Nanobody variants against a Mesorhizobium DUF5071 protein

The target is a DUF5071 domain-containing protein from an unclassified Mesorhizobium.

Target sequence: MCREWSQMIDAQRLLPRSKRDVDSIPFIIKAGYPAIAPILDELLDWTADSNWPVARPLADFLVTLGHR

Starting nanobody sequence: QVQLQESGGGLVQAGGSLRLSCTTSGFTVNTYNVSWFRQAPGEEREFVGAILRRSGYTDYADSVEGRFTISRDNAKNTFYLQMNSLKTEDTAVYYCARLSPGGRRISDPNNMDVWGQGTQVTVSS

Folding the sequences together gives this model.
Amino acid sequence: MCREWSQMIDAQRLLPRSKRDVDSIPFIIKAGYPAIAPILDELLDWTADSNWPVARPLADFLVTLGHR
Amino acid sequence: QVQLQESGGGLVQAGGSLRLSCTTSGFTVNTYNVSWFRQAPGEEREFVGAILRRSGYTDYADSVEGRFTISRDNAKNTFYLQMNSLKTEDTAVYYCARLSPGGRRISDPNNMDVWGQGTQVTVSS
């Protein structure tokens, strides 16, 4: 478990693979800030259409980072 | 001044191909999300597809997926719409448009802040 997470520290590997890749979102949330800092701008791109399955859960998560 | 200008429209037979260009000025192609729309007479503008500014991820309407491809060339300040396997239903004026920085839906014409003039595509049977 922990070994696999440390082997996936490269934040770029956390990015969704498509507008429908909702399964990626829990891993992004678990990694959290500051681990995802390098990909924040790209994560915003994945909220570019609120109709996308990934958009709502990702937007909700990104809002929680602004409270910090 | 920010401008978009479409070109490459014309008459093509069904089953044929056509490539549209959208030349930009006043911004670089990788700094904004850009969408393609089309409008047939008497209809509202319909989403065709879009390209995300950073990732280059492309999204398409179901009616064109597999047949249309969006790309860009930063050196030429141009977005492209490659249209293959054209159908008479694809006949429309095609527009490129830039998503407003505050826009929340690349598929919604009301979220665009800059539009091109449009280029006519006519597909004959």

All structures and binding effects here are model predictions, and experiments might show something different.

1. The predicted effect of I106P on binding, judged against the starting design, is a large reduction. Binder I106, in CDR3, rests against target A48, D49 and W52, and its backbone hydrogen-bonds to A48 and D49. The proline variant cannot be placed reliably on the target. Proline lacks a backbone NH and restricts the loop, which plausibly disrupts this pairing. I106 stays.

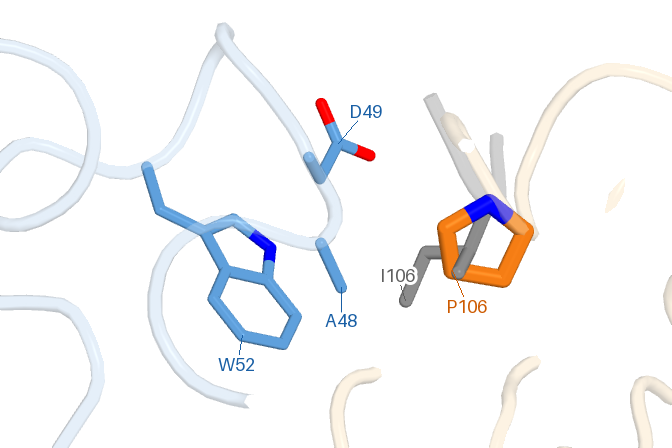
I106P beside target A48, D49 and W52, with the old side chain gray, the new one orange and target residues blue. Dashes in these pictures mark polar contacts in a single prediction; the discussion ignores those that don't recur across predictions.

2. Consider R105S/I106L, which is predicted to improve binding. In CDR3, S105 only grazes target A48, D49 and N51, where arginine leaned on D49. L106 keeps the contacts with target D49 and W52 but gives up A48. Elsewhere, binder L52 reaches target W46 and binder R104 adds a backbone hydrogen bond to target S50, while binder D59 and S107 lose hydrogen bonds to target W52 and D49, respectively. Neither mutation can be credited alone, and both are carried forward.

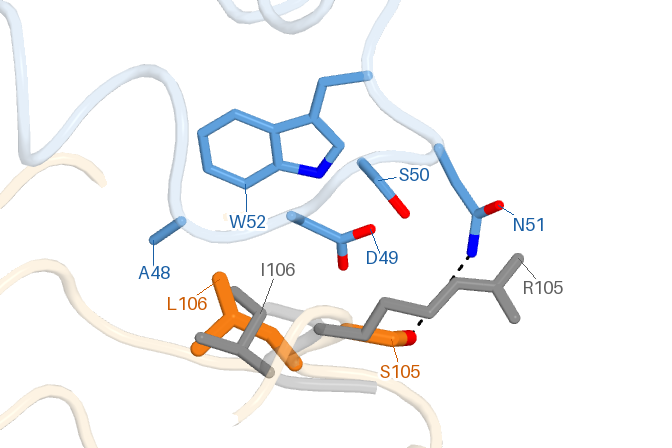
R105S/I106L with target A48, D49, S50, N51 and W52.

3. Variant R104N — predicted effect: neutral for binding. This CDR3 position holds target S50 through backbone hydrogen bonds, which asparagine preserves while settling against S50. Contacts around target D41 and D45 reshuffle without net benefit. A reliance on the backbone may explain the tolerance. The best design so far keeps R104.

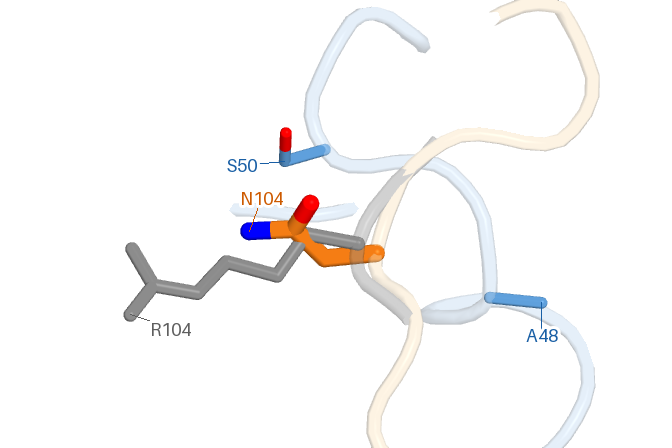
R104N with target A48 and S50.

4. With L106D/S107D, the binder is expected to hold the target far less firmly. Binder L106 lies against target D49 and W52, and binder S107 skims target D49 and N51. The variant yields no dependable complex. Losing a hydrophobic side chain and placing negative charges near D49 could both contribute. The pair is dropped.

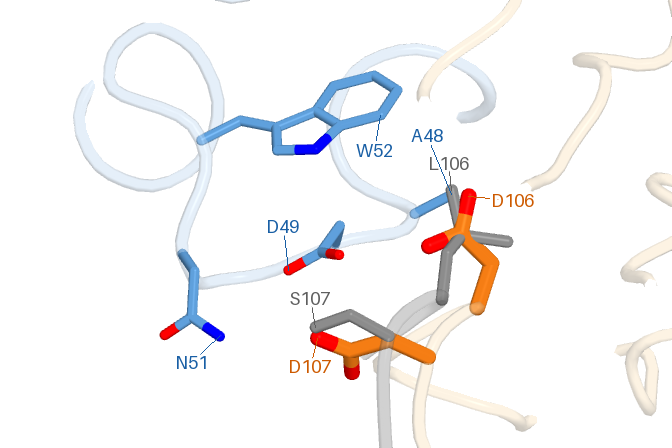
L106D/S107D with target A48, D49, N51 and W52.

5. The computed effect of S55G, judged against the best design so far, is neutral. Serine and glycine at this CDR2 position both just brush target E42, so the hydroxyl seems to contribute little in this arrangement. Binder L52 gains contact with target D45, but the mutation is not carried forward.

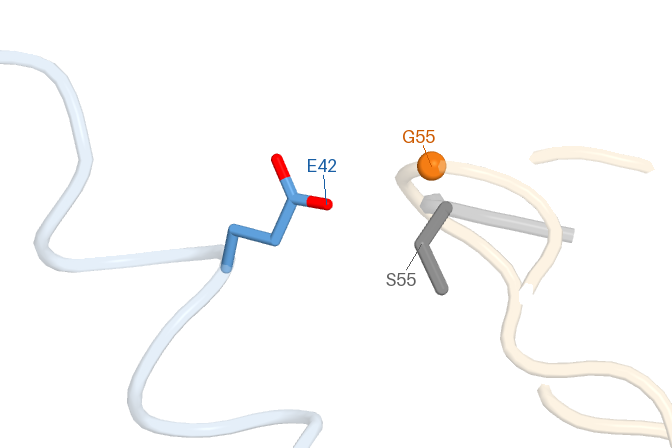
S55G with target E42.

6. Consider L52S, which is predicted to worsen binding greatly. Binder L52, in CDR2, nestles against target W46 and W52. With serine, the binder's placement becomes uncertain, probably because a small polar side chain cannot cover those aromatic rings. Leucine stays.

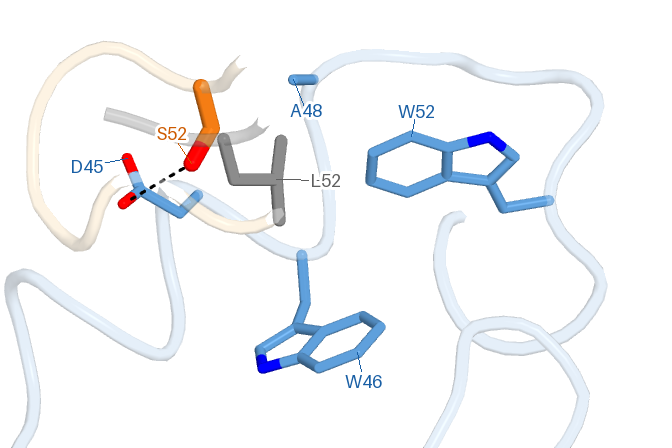
L52S with target D45, W46, A48 and W52.

7. Variant R53Y/S105Y — predicted effect: strongly unfavorable for binding. Binder R53, in CDR2, forms a salt bridge with target D45, while binder S105 lightly touches target A48, D49 and N51. No reliable complex emerges with the tyrosines. The lost charge or the added bulk could be responsible, and neither mutation is kept.

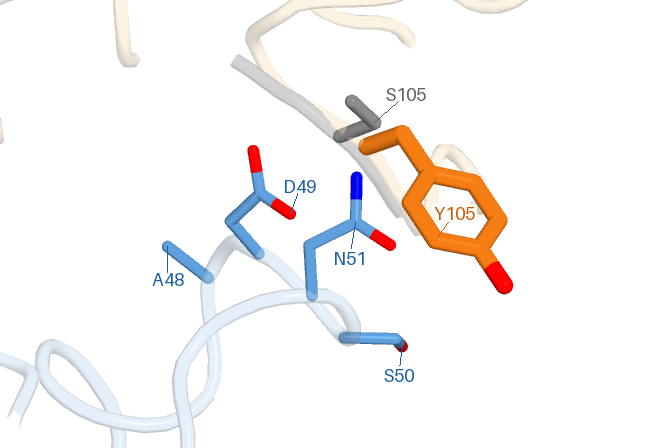
S105Y with target A48, D49, S50 and N51.

8. With Y57W, the modelled binder holds the target less firmly. Binder Y57, in CDR2, contacts target S18, K19, W46 and W52 and hydrogen-bonds to the K19 backbone. Tryptophan retains only W46, suggesting that the larger ring fits poorly. New backbone hydrogen bonds from binder R54 and S55 to target D45 apparently do not compensate, and the mutation is dropped.

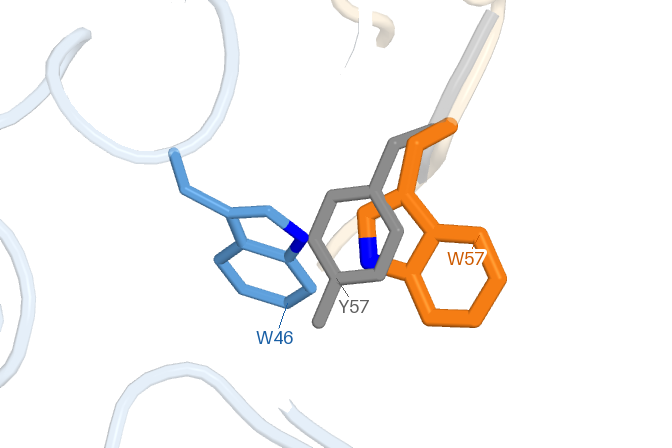
Y57W with target W46, the old binder overlaid on the new pose.

9. The predicted effect of S105R/N111S, judged against the best design so far, is neutral. Restored binder R105 lies against target D49 and N51 with no evident benefit. Position 111, also in CDR3, makes no lasting contact with the target as either residue. The design keeps S105 and N111.

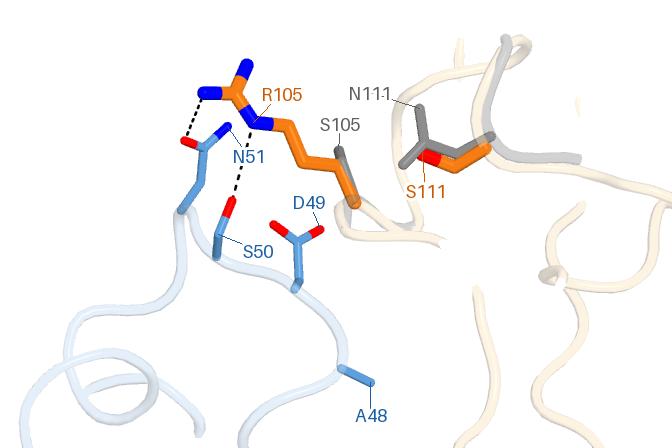
S105R/N111S with target A48, D49, S50 and N51.

10. Consider Y57T, which improves predicted binding. Threonine gives up target S18, K19 and W52, keeps W46, and now touches and hydrogen-bonds to D45. Binder L52 shifts from target W46 to D45 and A48, binder R54 reaches target L44, and binder R53 loses its salt bridge to D45. The short hydroxyl side chain appears to let CDR2 settle differently against the target helix. Y57T joins the best design so far.

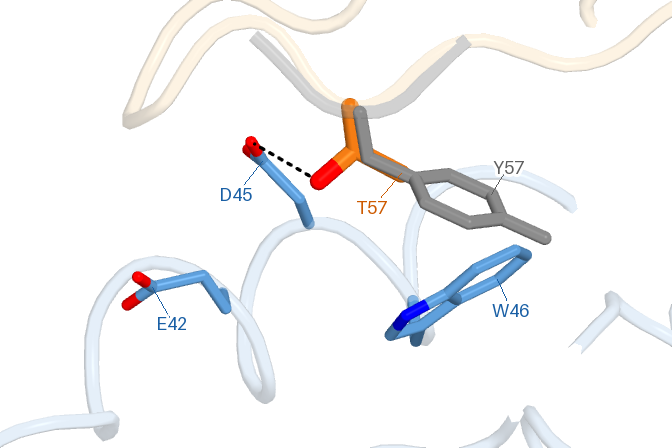
Y57T with target E42, D45 and W46, the old binder overlaid on the new pose.

11. Variant S55G, now alongside T57 — predicted effect: favorable for binding. Here binder S55 presses against target D41 and E42 and bonds to D45 through both side chain and backbone. Glycine keeps only the backbone bond, but the backbones of binder G56 and T57 now also engage D45, while binder R54 stops leaning on it. Glycine's flexibility may help the loop wrap the carboxylate. The same mutation is neutral in variant 5, so its value seems to depend on T57. It is carried forward.

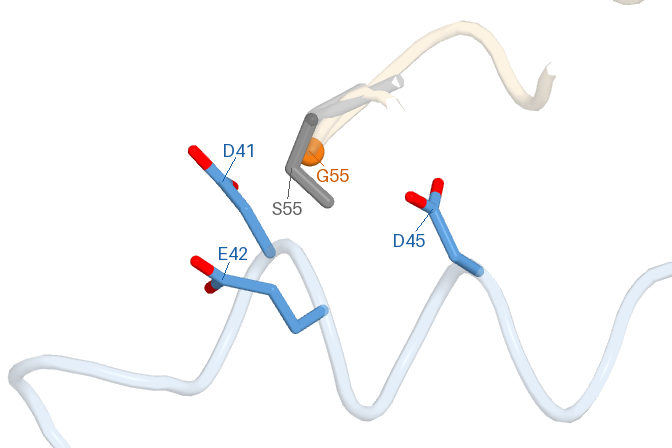
S55G with target D41, E42 and D45.

12. With L52Y/S105H, the binder is predicted to hold the target much less firmly. Binder L52 now fits among target D45, A48 and W52, while binder S105 only skims target D49 and N51. The variant has no trustworthy bound arrangement. Crowding by tyrosine is plausible, but its effect cannot be separated from that of histidine. Both are dropped.

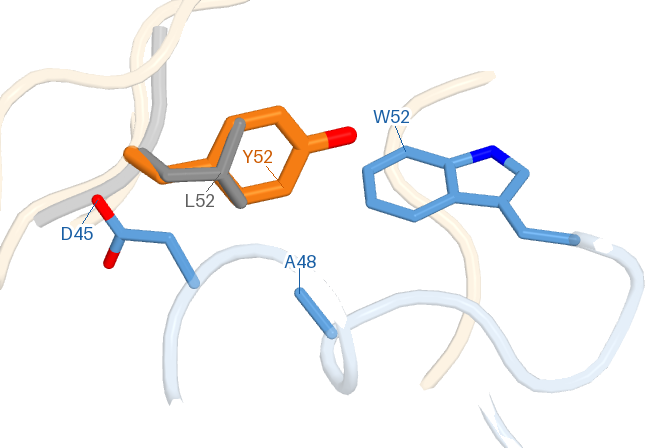
L52Y with target D45, A48 and W52.

13. The computed effect of L52F, judged against the best design so far, is a large reduction in binding. Phenylalanine replaces the leucine lying against target D45, A48 and W52, and the complex becomes uncertain. Since the position remains hydrophobic, and serine also fares badly, size and shape probably matter as well as polarity. Leucine stays.

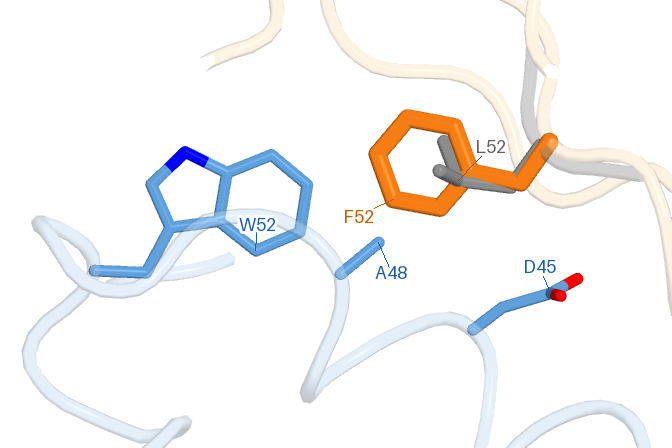
L52F with target D45, A48 and W52.

14. Consider T57G, which is expected to worsen binding sharply. Binder T57 hydrogen-bonds to target D45 and rests on D45 and W46, whereas glycine makes no persistent contact. Binder G56 also loses its bond to D45, and binder L52 leaves target A48. Threonine's advantage thus seems to involve its own contacts, beyond simply being smaller than tyrosine. T57 stays.

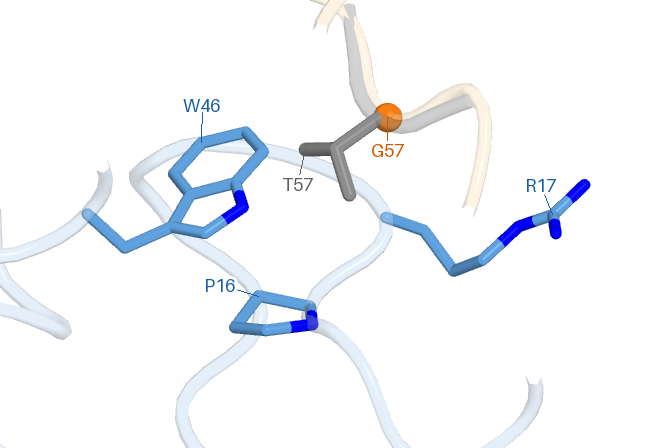
T57G with target P16, R17 and W46, the old binder overlaid on the new pose.

15. Variant R54G — predicted effect: strongly unfavorable for binding. This CDR2 position keeps its backbone hydrogen bond to target D45 but loses contact with target D41 and L44. The long arginine side chain probably supplies useful coverage of the helix, and its charge may suit the acidic surroundings. R54 stays.

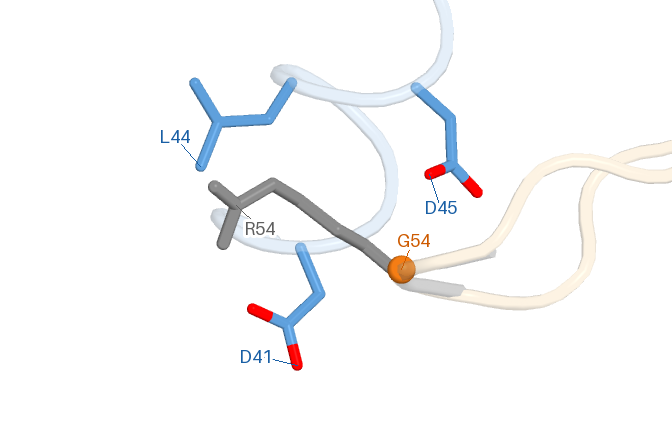
R54G with target D41, L44 and D45.

16. With L106N, the modelled binder holds the target far less firmly. Asparagine preserves the backbone hydrogen bond to target D49 but loses target W52. Binder S105 gains hydrogen bonds to target D49 and N51, yet these apparently cannot replace hydrophobic contact with the tryptophan. The mutation is dropped.

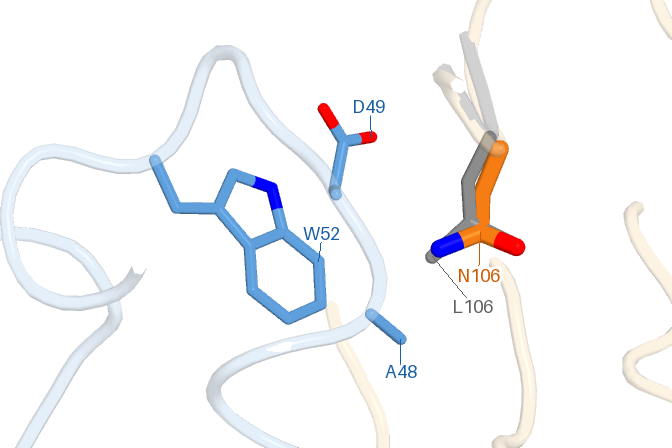
L106N with target A48, D49 and W52.

17. The predicted effect of L106R, judged against the best design so far, is a large reduction in binding. Arginine might in principle pair with target D49, but no credible complex results. A long charged side chain is probably a poor substitute for leucine against target W52. L106 stays.

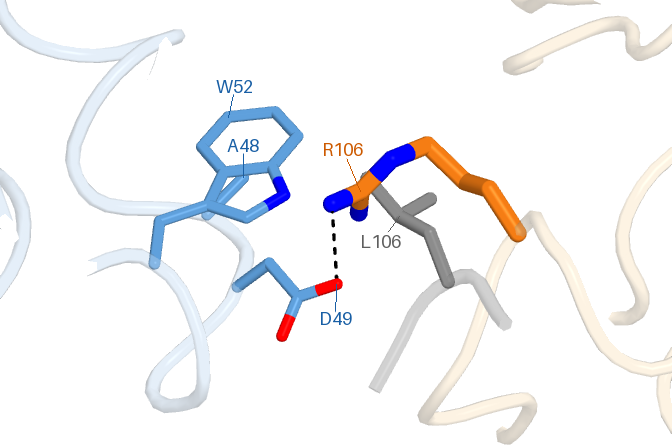
L106R with target A48, D49 and W52.

18. Consider D59K/L106Y, which greatly worsens predicted binding. Binder D59, in CDR2, forms a salt bridge with target K19 and, like binder L106, touches target W52. The variant cannot be positioned with confidence. Lysine may repel K19 and tyrosine may crowd W52, but the effects are not separated. Neither mutation is kept.

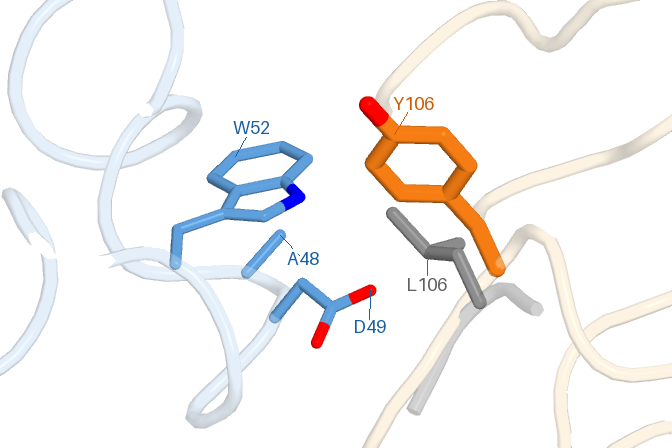
L106Y with target A48, D49 and W52.

The best design overall is variant 11, which carries S55G/Y57T/R105S/I106L. Its predicted binding is far better than that of the starting design, and its interface is modelled with confidence.

Final sequence: QVQLQESGGGLVQAGGSLRLSCTTSGFTVNTYNVSWFRQAPGEEREFVGAILRRGGTTDYADSVEGRFTISRDNAKNTFYLQMNSLKTEDTAVYYCARLSPGGRSLSDPNNMDVWGQGTQVTVSS

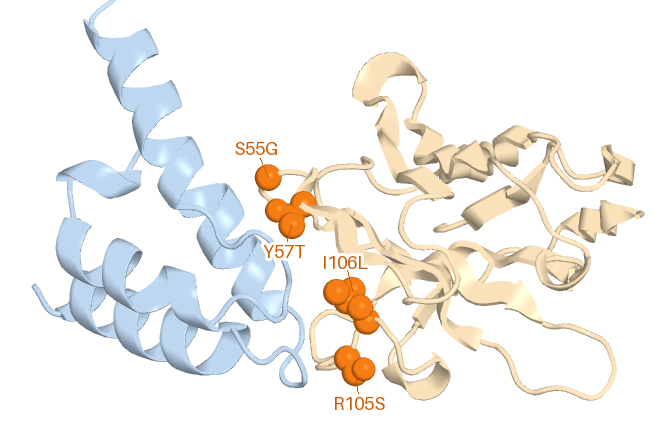
The whole final complex, with the target pale blue, the binder pale orange and side chains that differ from the start as orange spheres.

The predictions favor a binder that surrounds target D45 with hydrogen bonds and covers target W52 with medium-sized aliphatic side chains. In CDR2, the backbones of G55, G56 and T57 engage D45, and threonine adds its hydroxyl and contact with target W46. Glycine at 55 helps with threonine at 57, but not with tyrosine there. Binder L52 and L106 both meet target W52, and the long side chain of binder R54 lies along target D41 and L44.

Around this core, the backbones of binder R104 and L106 bond to target S50 and D49, respectively. Binder D59 and framework D62 form salt bridges with target K19 and R20, although no variant isolates their contributions. The binder tolerates asparagine at 104, and arginine at 105 together with serine at 111.

The predictions disfavor serine or phenylalanine at binder position 52, glycine at 54, tryptophan or glycine at 57, and proline, asparagine or arginine at 106. They favor preserving the leucines against target W52 over trading that contact for extra hydrogen bonds nearby.